Client: The target is the HTH-type transcriptional activator mta, from Pseudomonadota.

Target sequence: MMAEWYVKDLSKITWVSVQTLHHYDRIDLLKPSVCLSNGYRIYSEKDLLRLQQIIALKFFGFELSQIKALLAGSAGAIEHFSVQAKLLEQKAMTRLDALKQMLRL

Starting nanobody, numbered sequentially like the target: QVQLVESGGGLVQPGGSLRLSCAASGSISSISGMGWYRQAPGKQRELVAHISSDGSSRYADSVKGRFTISRDNAKNTVYLQMNSLKPEDTAVYYCNELIVFGGIVLILFSSSYSSWGQGTQVTVSS

This is the structural model for those sequences.
Amino acid sequence: MMAEWYVKDLSKITWVSVQTLHHYDRIDLLKPSVCLSNGYRIYSEKDLLRLQQIIALKFFGFELSQIKALLAGSAGAIEHFSVQAKLLEQKAMTRLDALKQMLRL
Amino acid sequence: QVQLVESGGGLVQPGGSLRLSCAASGSISSISGMGWYRQAPGKQRELVAHISSDGSSRYADSVKGRFTISRDNAKNTVYLQMNSLKPEDTAVYYCNELIVFGGIVLILFSSSYSSWGQGTQVTVSS
């Protein structure tokens, strides 16, 4: 059976704060699969996967609005993702080259 | 493909100790950490502790000061030393690979990497 989490349970397995999960809900980045009539949010395994995608894209330097567009699958968002990936690669190479030169001094 | 096998659980009295082992077959990525999770009856699985490749570790508030996670890279094995056990620690304990970004845990969920093993049962009762 598929696992389901209330927001506190999702926070306990991922260590993403409840405040962050509420923020992602407010900006429509990660909506719970079910919102009960009493206001409780229920997240599915699909929602956990999406949360992990959000965290990975944030790690690579994308802003939340960019992540929202990328996960919506628009063609412009995919092109933007490719440009950002190339930029991050170039920044990493530049930092590595600078470090190598400093160590040779 | 990495396979993880948990062992070392058992029945113990309150205040007792157990050491869990998580043996990995295959390579663990240099950026990956390892985590111990637990699932009590009727509750959802929760992250208890994790250790990164550089040896740094973090713990859930409910186990800080009582549990210690460690790794032996030569044996490709991660351990959870559990001291001062309480009845509320009763659960099935699982290990899994995870990635940690700035204190945020990323569980690699897929059919290949997020498959949970059978776990190891820990029962704390008088």
């Amino acid at each position: 059976m598929m696992a389901e989490w209330y927001v506190k349970d999702l926070s306990k397995i991922t260590w993403v704060s409840v405040q962050t999960l509420h923020h992602y809900d407010r900006i429509d980045l990660l909506k719970p699969s079910v919102c009960l009539s009493n206001g409780y949010r229920i997240y599915s395994e699909k929602d956990l996967l999406r949360l992990q995608q959000i965290i990975a894209l944030k790690f690579f330097g994308f802003e939340l609005s960019q992540i929202k567009a990328l996960l919506a699958g628009s063609a412009g968002a995919i092109e933007h993702f490719s440009v950002q990936a190339k930029l991050l690669e170039q920044k990493a190479m530049t930092r590595l080259d600078a470090l190598k030169q400093m160590l040779r001094l | 493909q990495v396979q993880l096998v948990e062992s070392g659980g058992g029945l113990v009295q309150p205040g007792g100790s157990l050491r869990l082992s998580c043996a990995a077959s295959g390579s663990i990525s240099s950026i990956s950490g390892m985590g111990w999770y637990r699932q009590a009856p009727g509750k959802q699985r929760e992250l208890v502790a994790h250790i990164s490749s550089d040896g740094s570790s973090r713990y859930a508030d409910s186990v800080k000061g009582r549990f210690t996670i460690s790794r032996d890279n030569a044996k490709n094995t991660v351990y959870l030393q559990m001291n001062s056990l309480k009845p509320e620690d009763t659960a099935v304990y699982y290990c899994n690979e995870l990635i940690v970004f700035g204190g945020i845990v990323l569980i690699l969920f897929s059919s290949s990497y997020s498959s949970w093993g059978q776990g190891t049962q820990v029962t704390v009762s008088s």

Consultant: All structures and mutation effects here come from computer predictions, not measurements.

Client: What happens with isoleucine 104 and valine 105 both changed to tryptophan?

Consultant: Predicted binding is much weaker. In the parent, these CDR3 residues lie by the target's Trp15, with Val105 packed against it. Two bulky rings may crowd that spot, but the variant has no reliable pose to confirm this.

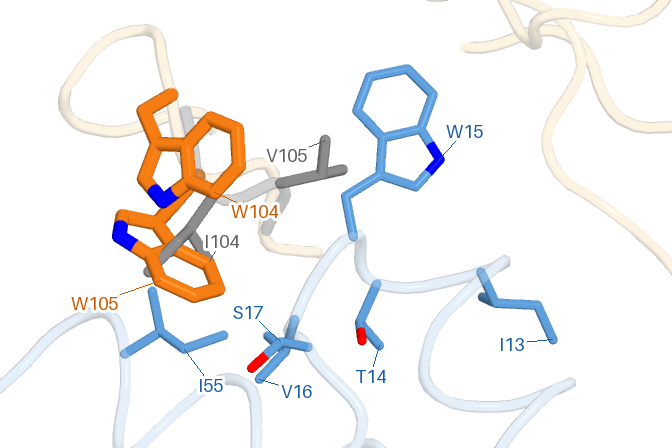
Tryptophans 104 and 105 near the target's Trp15, Val16 and Ile55, with old side chains gray, new ones orange and target residues blue. Here and below, any dashes link polar atoms that lie close in one sampled model; the discussion ignores those that don't recur across predictions.

Client: And arginine 58 to tyrosine, in CDR2?

Consultant: The modelled interaction gets far weaker, and the binder's placement becomes uncertain. Arg58 rests on the target's Trp15. A positive side chain can pair favorably with an aromatic face, which tyrosine may fail to replace.

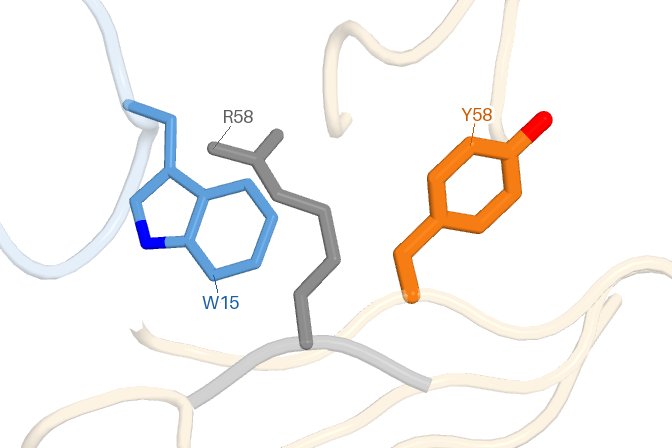
Arginine 58 to tyrosine beside the target's Trp15.

Client: What about phenylalanine 101 to isoleucine, valine 105 to phenylalanine, isoleucine 107 to tyrosine and phenylalanine 109 to histidine?

Consultant: Predicted binding is reduced. The parent's Phe101 covers the target's Ile55 and Phe59, Val105 meets Trp15, and Ile107 contacts Ile13 and Gln52. With four mutations and no dependable pose, the cause stays open.

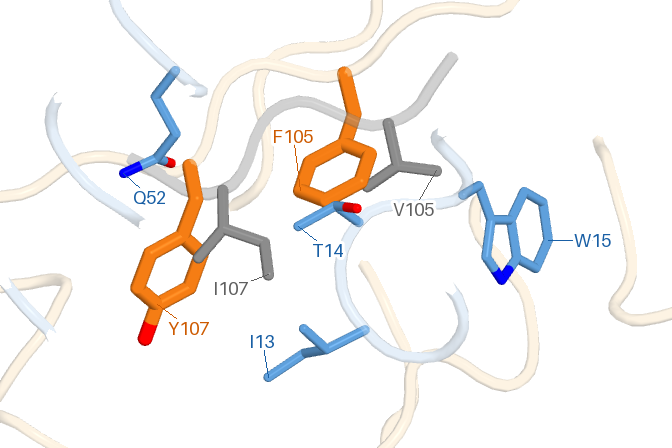
Tyrosine 107 and phenylalanine 105 near the target's Ile13, Trp15 and Gln52.

Client: Serine 112 to tryptophan, with tyrosine 113 to glutamate?

Consultant: Predicted binding is stronger, and this becomes the parent. Neither old CDR3 residue held a steady contact. Trp112 now nestles against the target's Ala3, Trp5, Ile13, Glu45 and Leu48, with a backbone hydrogen bond to Glu45, while Glu113 grazes the target's first three residues. The pose shifts, taking the binder's Tyr37 and Leu47 off the target's Ile13. Burying a large ring in this mostly hydrophobic patch plausibly explains the gain.

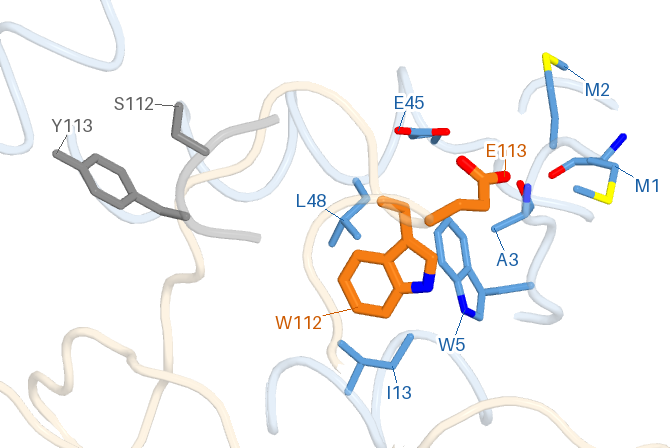
Tryptophan 112 and glutamate 113 by the target's Ala3, Trp5, Ile13, Glu45 and Leu48, with the old binder laid onto the new pose.

Client: Arginine 58 to aspartate, plus serine 110 to isoleucine?

Consultant: This is expected to be a far weaker binder, with no trustworthy pose. Ser110 only brushes the target's Glu45. I suspect short, negative aspartate replaces arginine poorly against the target's Trp15, though either mutation could contribute.

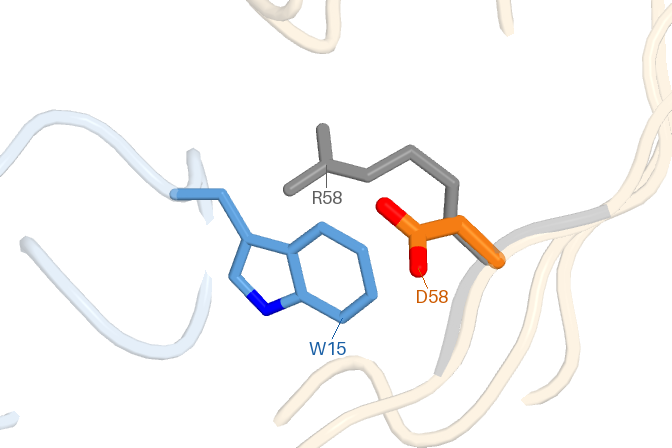
Arginine 58 to aspartate by the target's Trp15, with the variant laid onto the parent's pose.

Client: Phenylalanine 101 to leucine and isoleucine 104 to glycine?

Consultant: Predicted binding is improved, so both carry forward. Leu101 reaches the target's Ile55 and Phe59, where the parent's Phe101 meets only Phe59. Gly104 gives up packing on the target's Val16 and Ile55, but a smaller residue may let the loop settle. In the framework, Tyr37 regains the target's Ile13, and Leu47 adds a backbone hydrogen bond to Trp15.

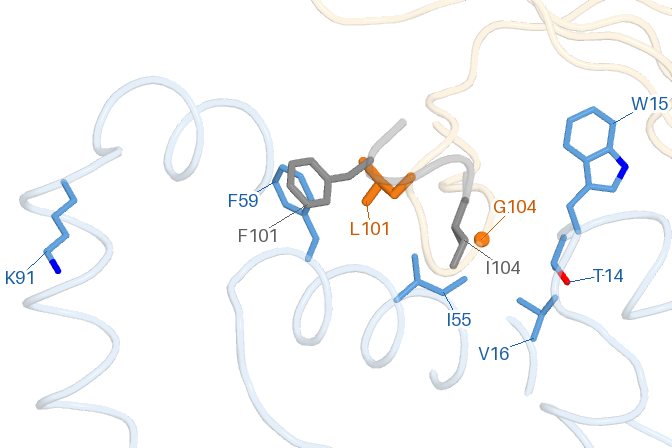
Leucine 101 and glycine 104 near the target's Trp15, Val16, Ile55 and Phe59.

Client: Then glycine 104 to alanine?

Consultant: Predicted binding is essentially unchanged. The added methyl touches the target's Ile55, so there seems to be room for it, without a clear benefit. The parent keeps glycine.

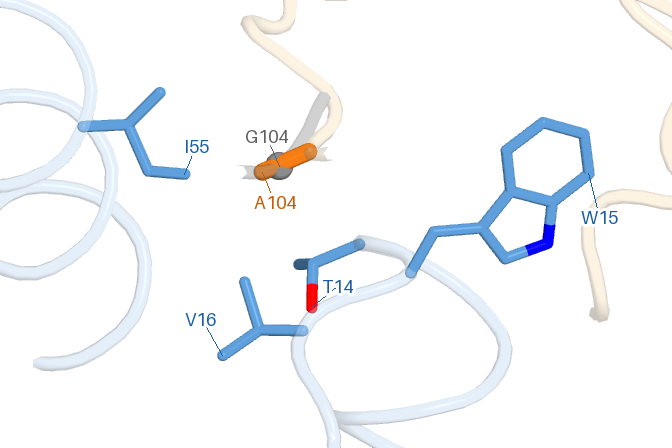
Glycine 104 to alanine among the target's Thr14, Trp15, Val16 and Ile55.

Client: What if tryptophan 112 goes back to serine, and glutamate 113 back to tyrosine?

Consultant: The predicted effect is strongly negative. Ser112 loses the tryptophan's contacts. Tyr113 moves onto the target's Trp5, Ile13 and Leu48, and removes a negative charge near its Glu45, yet that does not compensate. The patch appears better served by tryptophan at 112, although the two positions change together.

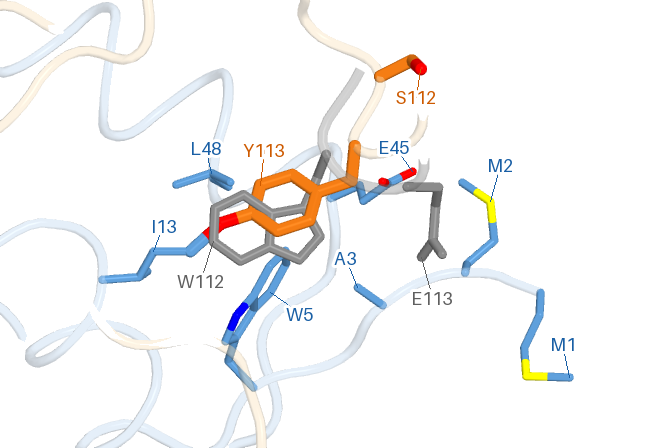
Serine 112 and tyrosine 113 near the target's Trp5, Ile13, Glu45 and Leu48.

Client: Glycine 104 to valine, with serine 111 to tyrosine?

Consultant: Predicted binding is greatly reduced. Val104 packs against the target's Val16 and Ile55, but the two framework contacts that arrived with Leu101 and Gly104 disappear. Tyr111 also loses serine's light touch on the target's Glu45. A branched residue at 104 may hold the loop away, though tyrosine could share the blame.

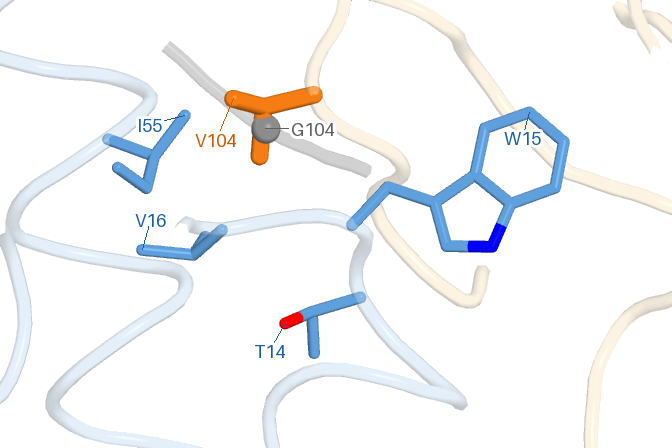
Glycine 104 to valine near the target's Val16 and Ile55.

Client: Arginine 58 to tyrosine, together with glutamate 113 to isoleucine?

Consultant: The modelled interaction gets much weaker, and no pose is convincing. Isoleucine removes the like charge near the target's Glu45, but tyrosine again displaces arginine from the target's Trp15. That mutation is damaging alone in the earlier prediction, so little can be concluded about Ile113.

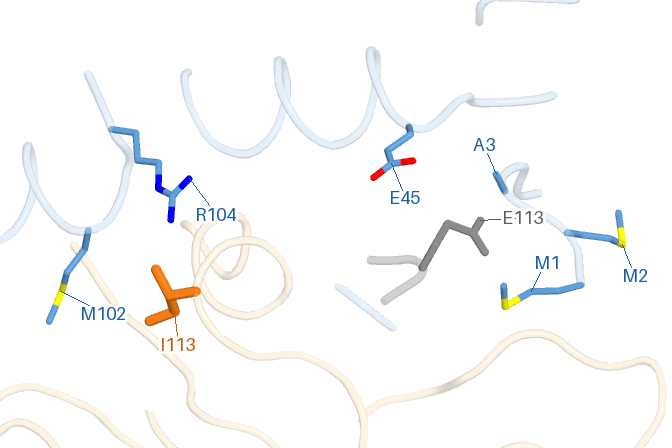
Glutamate 113 to isoleucine near the target's Met1, Met2, Ala3 and Glu45, with the variant laid onto the parent's pose.

Client: Leucine 106 to tryptophan and glutamate 113 to tyrosine?

Consultant: Predicted binding is far weaker. Leu106 fits against the target's helical Gln52 and Ile55, where tryptophan may be too large. The variant cannot be placed reliably, and losing Glu113 could matter too.

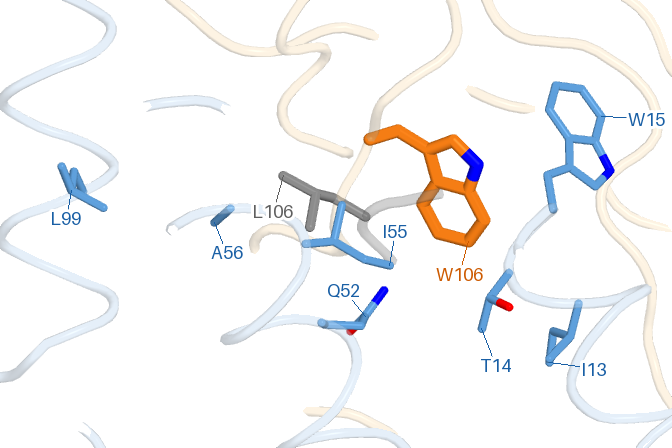
Leucine 106 to tryptophan near the target's Gln52, Ile55 and Ala56.

Client: Arginine 58 to methionine, with valine 105 to tyrosine?

Consultant: The predicted effect is sharply negative. Met58 still touches the target's Trp15, without the charge. Val105 packs on the target's Thr14 and Trp15 and pairs backbones with Thr14; Tyr105 abandons all that for Ile55. The pose shifts, and the binder's Leu101 and Leu106 lose the target's Ile55. The large ring probably pushes the loop out of register.

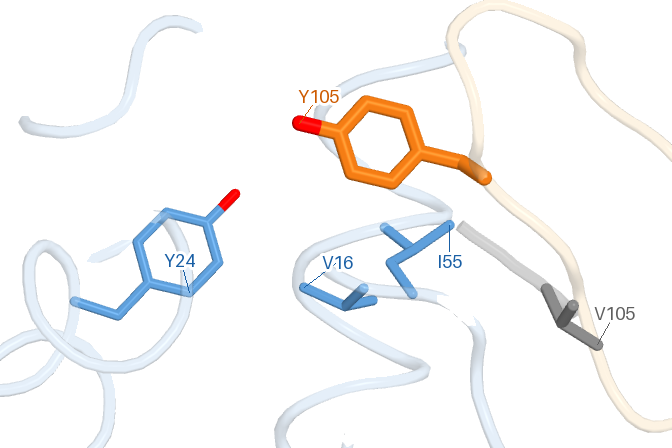
Valine 105 to tyrosine near the target's Val16, Tyr24 and Ile55, with the old binder laid onto the new pose.

Client: Leucine 101 to tyrosine alone?

Consultant: Predicted binding stays about the same, and leucine remains. Both side chains cover the target's Ile55 and Phe59, suggesting that this surface accepts either aliphatic or aromatic packing.

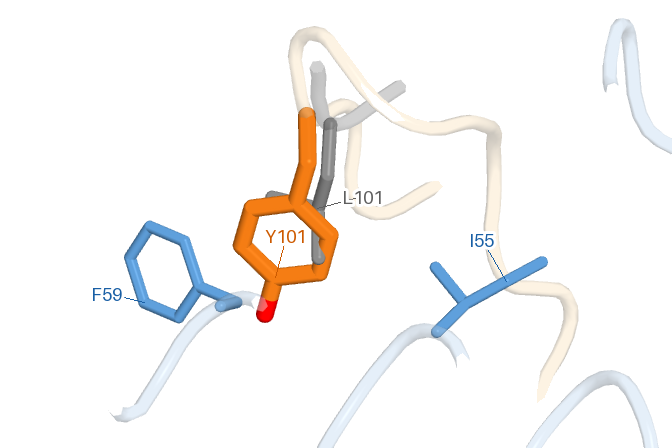
Leucine 101 to tyrosine against the target's Ile55 and Phe59.

Client: Arginine 58 to lysine, leucine 106 to valine, and both isoleucine 107 and phenylalanine 109 to asparagine?

Consultant: This is expected to be a stronger binder, and it becomes the parent. Lys58 keeps a positive charge against the target's Trp15, Val106 keeps Ile55 but releases Gln52, and Asn107 retains the backbone hydrogen bond to Gln52. Position 109 has no steady contact either way, and the binder's Tyr37 leaves the target's Ile13. The contacts don't explain the gain; shedding unused hydrophobic bulk may help.

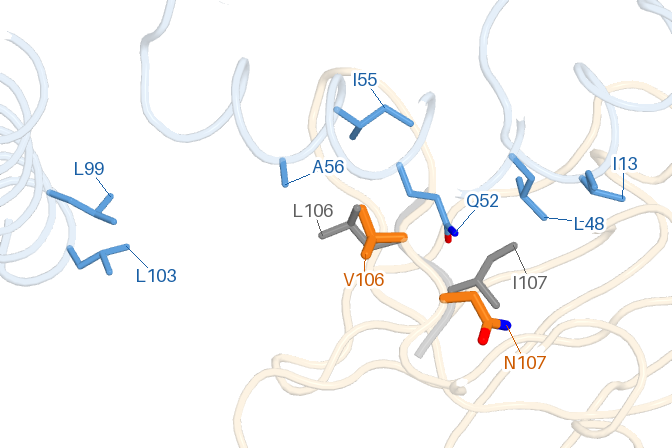
Valine 106 and asparagine 107 near the target's Leu48, Gln52 and Ile55.

Client: Leucine 98 to asparagine?

Consultant: The modelled interaction gets stronger, so the mutation is kept. Neither residue, at the base of CDR3, makes a lasting target contact. Any benefit is presumably indirect, perhaps through the loop's shape.

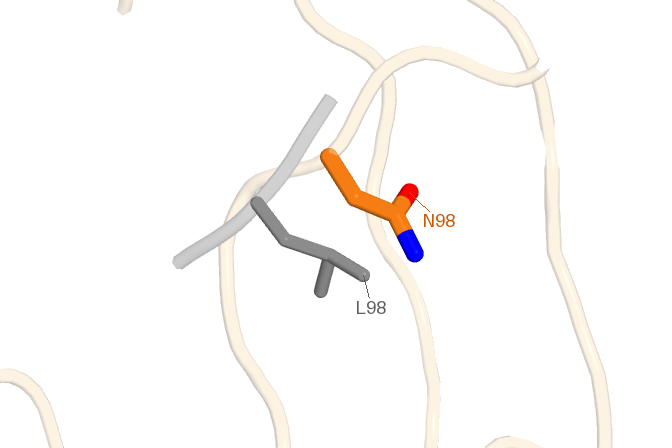
Leucine 98 to asparagine, with no target residue close enough to be drawn.

Client: Valine 105 to leucine and asparagine 107 to histidine?

Consultant: Predicted binding is much reduced. The backbone hydrogen bonds to the target's Thr14 and Gln52 survive, and the binder's Leu101 gains the target's Ala56. However, binder positions 105 and 100 both lose the target's Trp15, and Ser111 loses its hydrogen bond to the target's Glu45. Even modest enlargement may unseat the loop, though neither mutation is isolated.

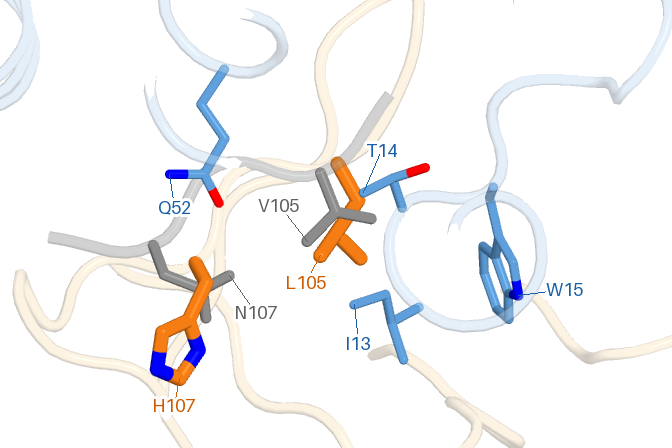
Leucine 105 and histidine 107 near the target's Thr14, Trp15 and Gln52.

Client: Which design is best overall?

Consultant: The parent that gained Asn98. It also carries Lys58, Leu101, Gly104, Val106, Asn107, Asn109, Trp112 and Glu113. Its predicted binding is far stronger than the starting design's, with a confidently modelled interface.

Final sequence: QVQLVESGGGLVQPGGSLRLSCAASGSISSISGMGWYRQAPGKQRELVAHISSDGSSKYADSVKGRFTISRDNAKNTVYLQMNSLKPEDTAVYYCNENIVLGGGVVNLNSSWESSWGQGTQVTVSS

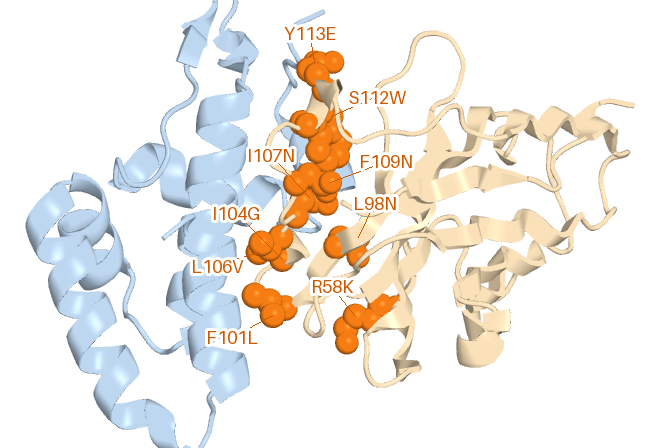
The final complex, with the target pale blue, the binder pale orange and side chains that differ from the start as orange spheres.

Client: So what does this target want from a binder?

Consultant: The predictions favor covering three hydrophobic areas. The target's Trp15 is surrounded by the binder's Leu47, His50, Val100, Val105 and a long, positive residue at 58, lysine or arginine. The patch formed by the target's Trp5, Ile13 and Leu48 suits tryptophan at 112. The target's Ile55 and Phe59 take leucine or tyrosine at 101, with compact Val106 also on Ile55.

Hydrogen bonds appear to set the register: binder Gln44 to target Glu4, Leu47 to Lys12 and Trp15, Val105 to Thr14, Asn107 to Gln52, Ser111 and Trp112 to Glu45, and Glu113 to Ala3. The predictions also favor glycine or alanine at 104 and asparagine at 98.

They argue against tyrosine at 58 and, less firmly because those mutations come in combinations, against other losses of its positive charge, bulkier residues from 104 to 107, and giving up the Trp112 and Glu113 pair.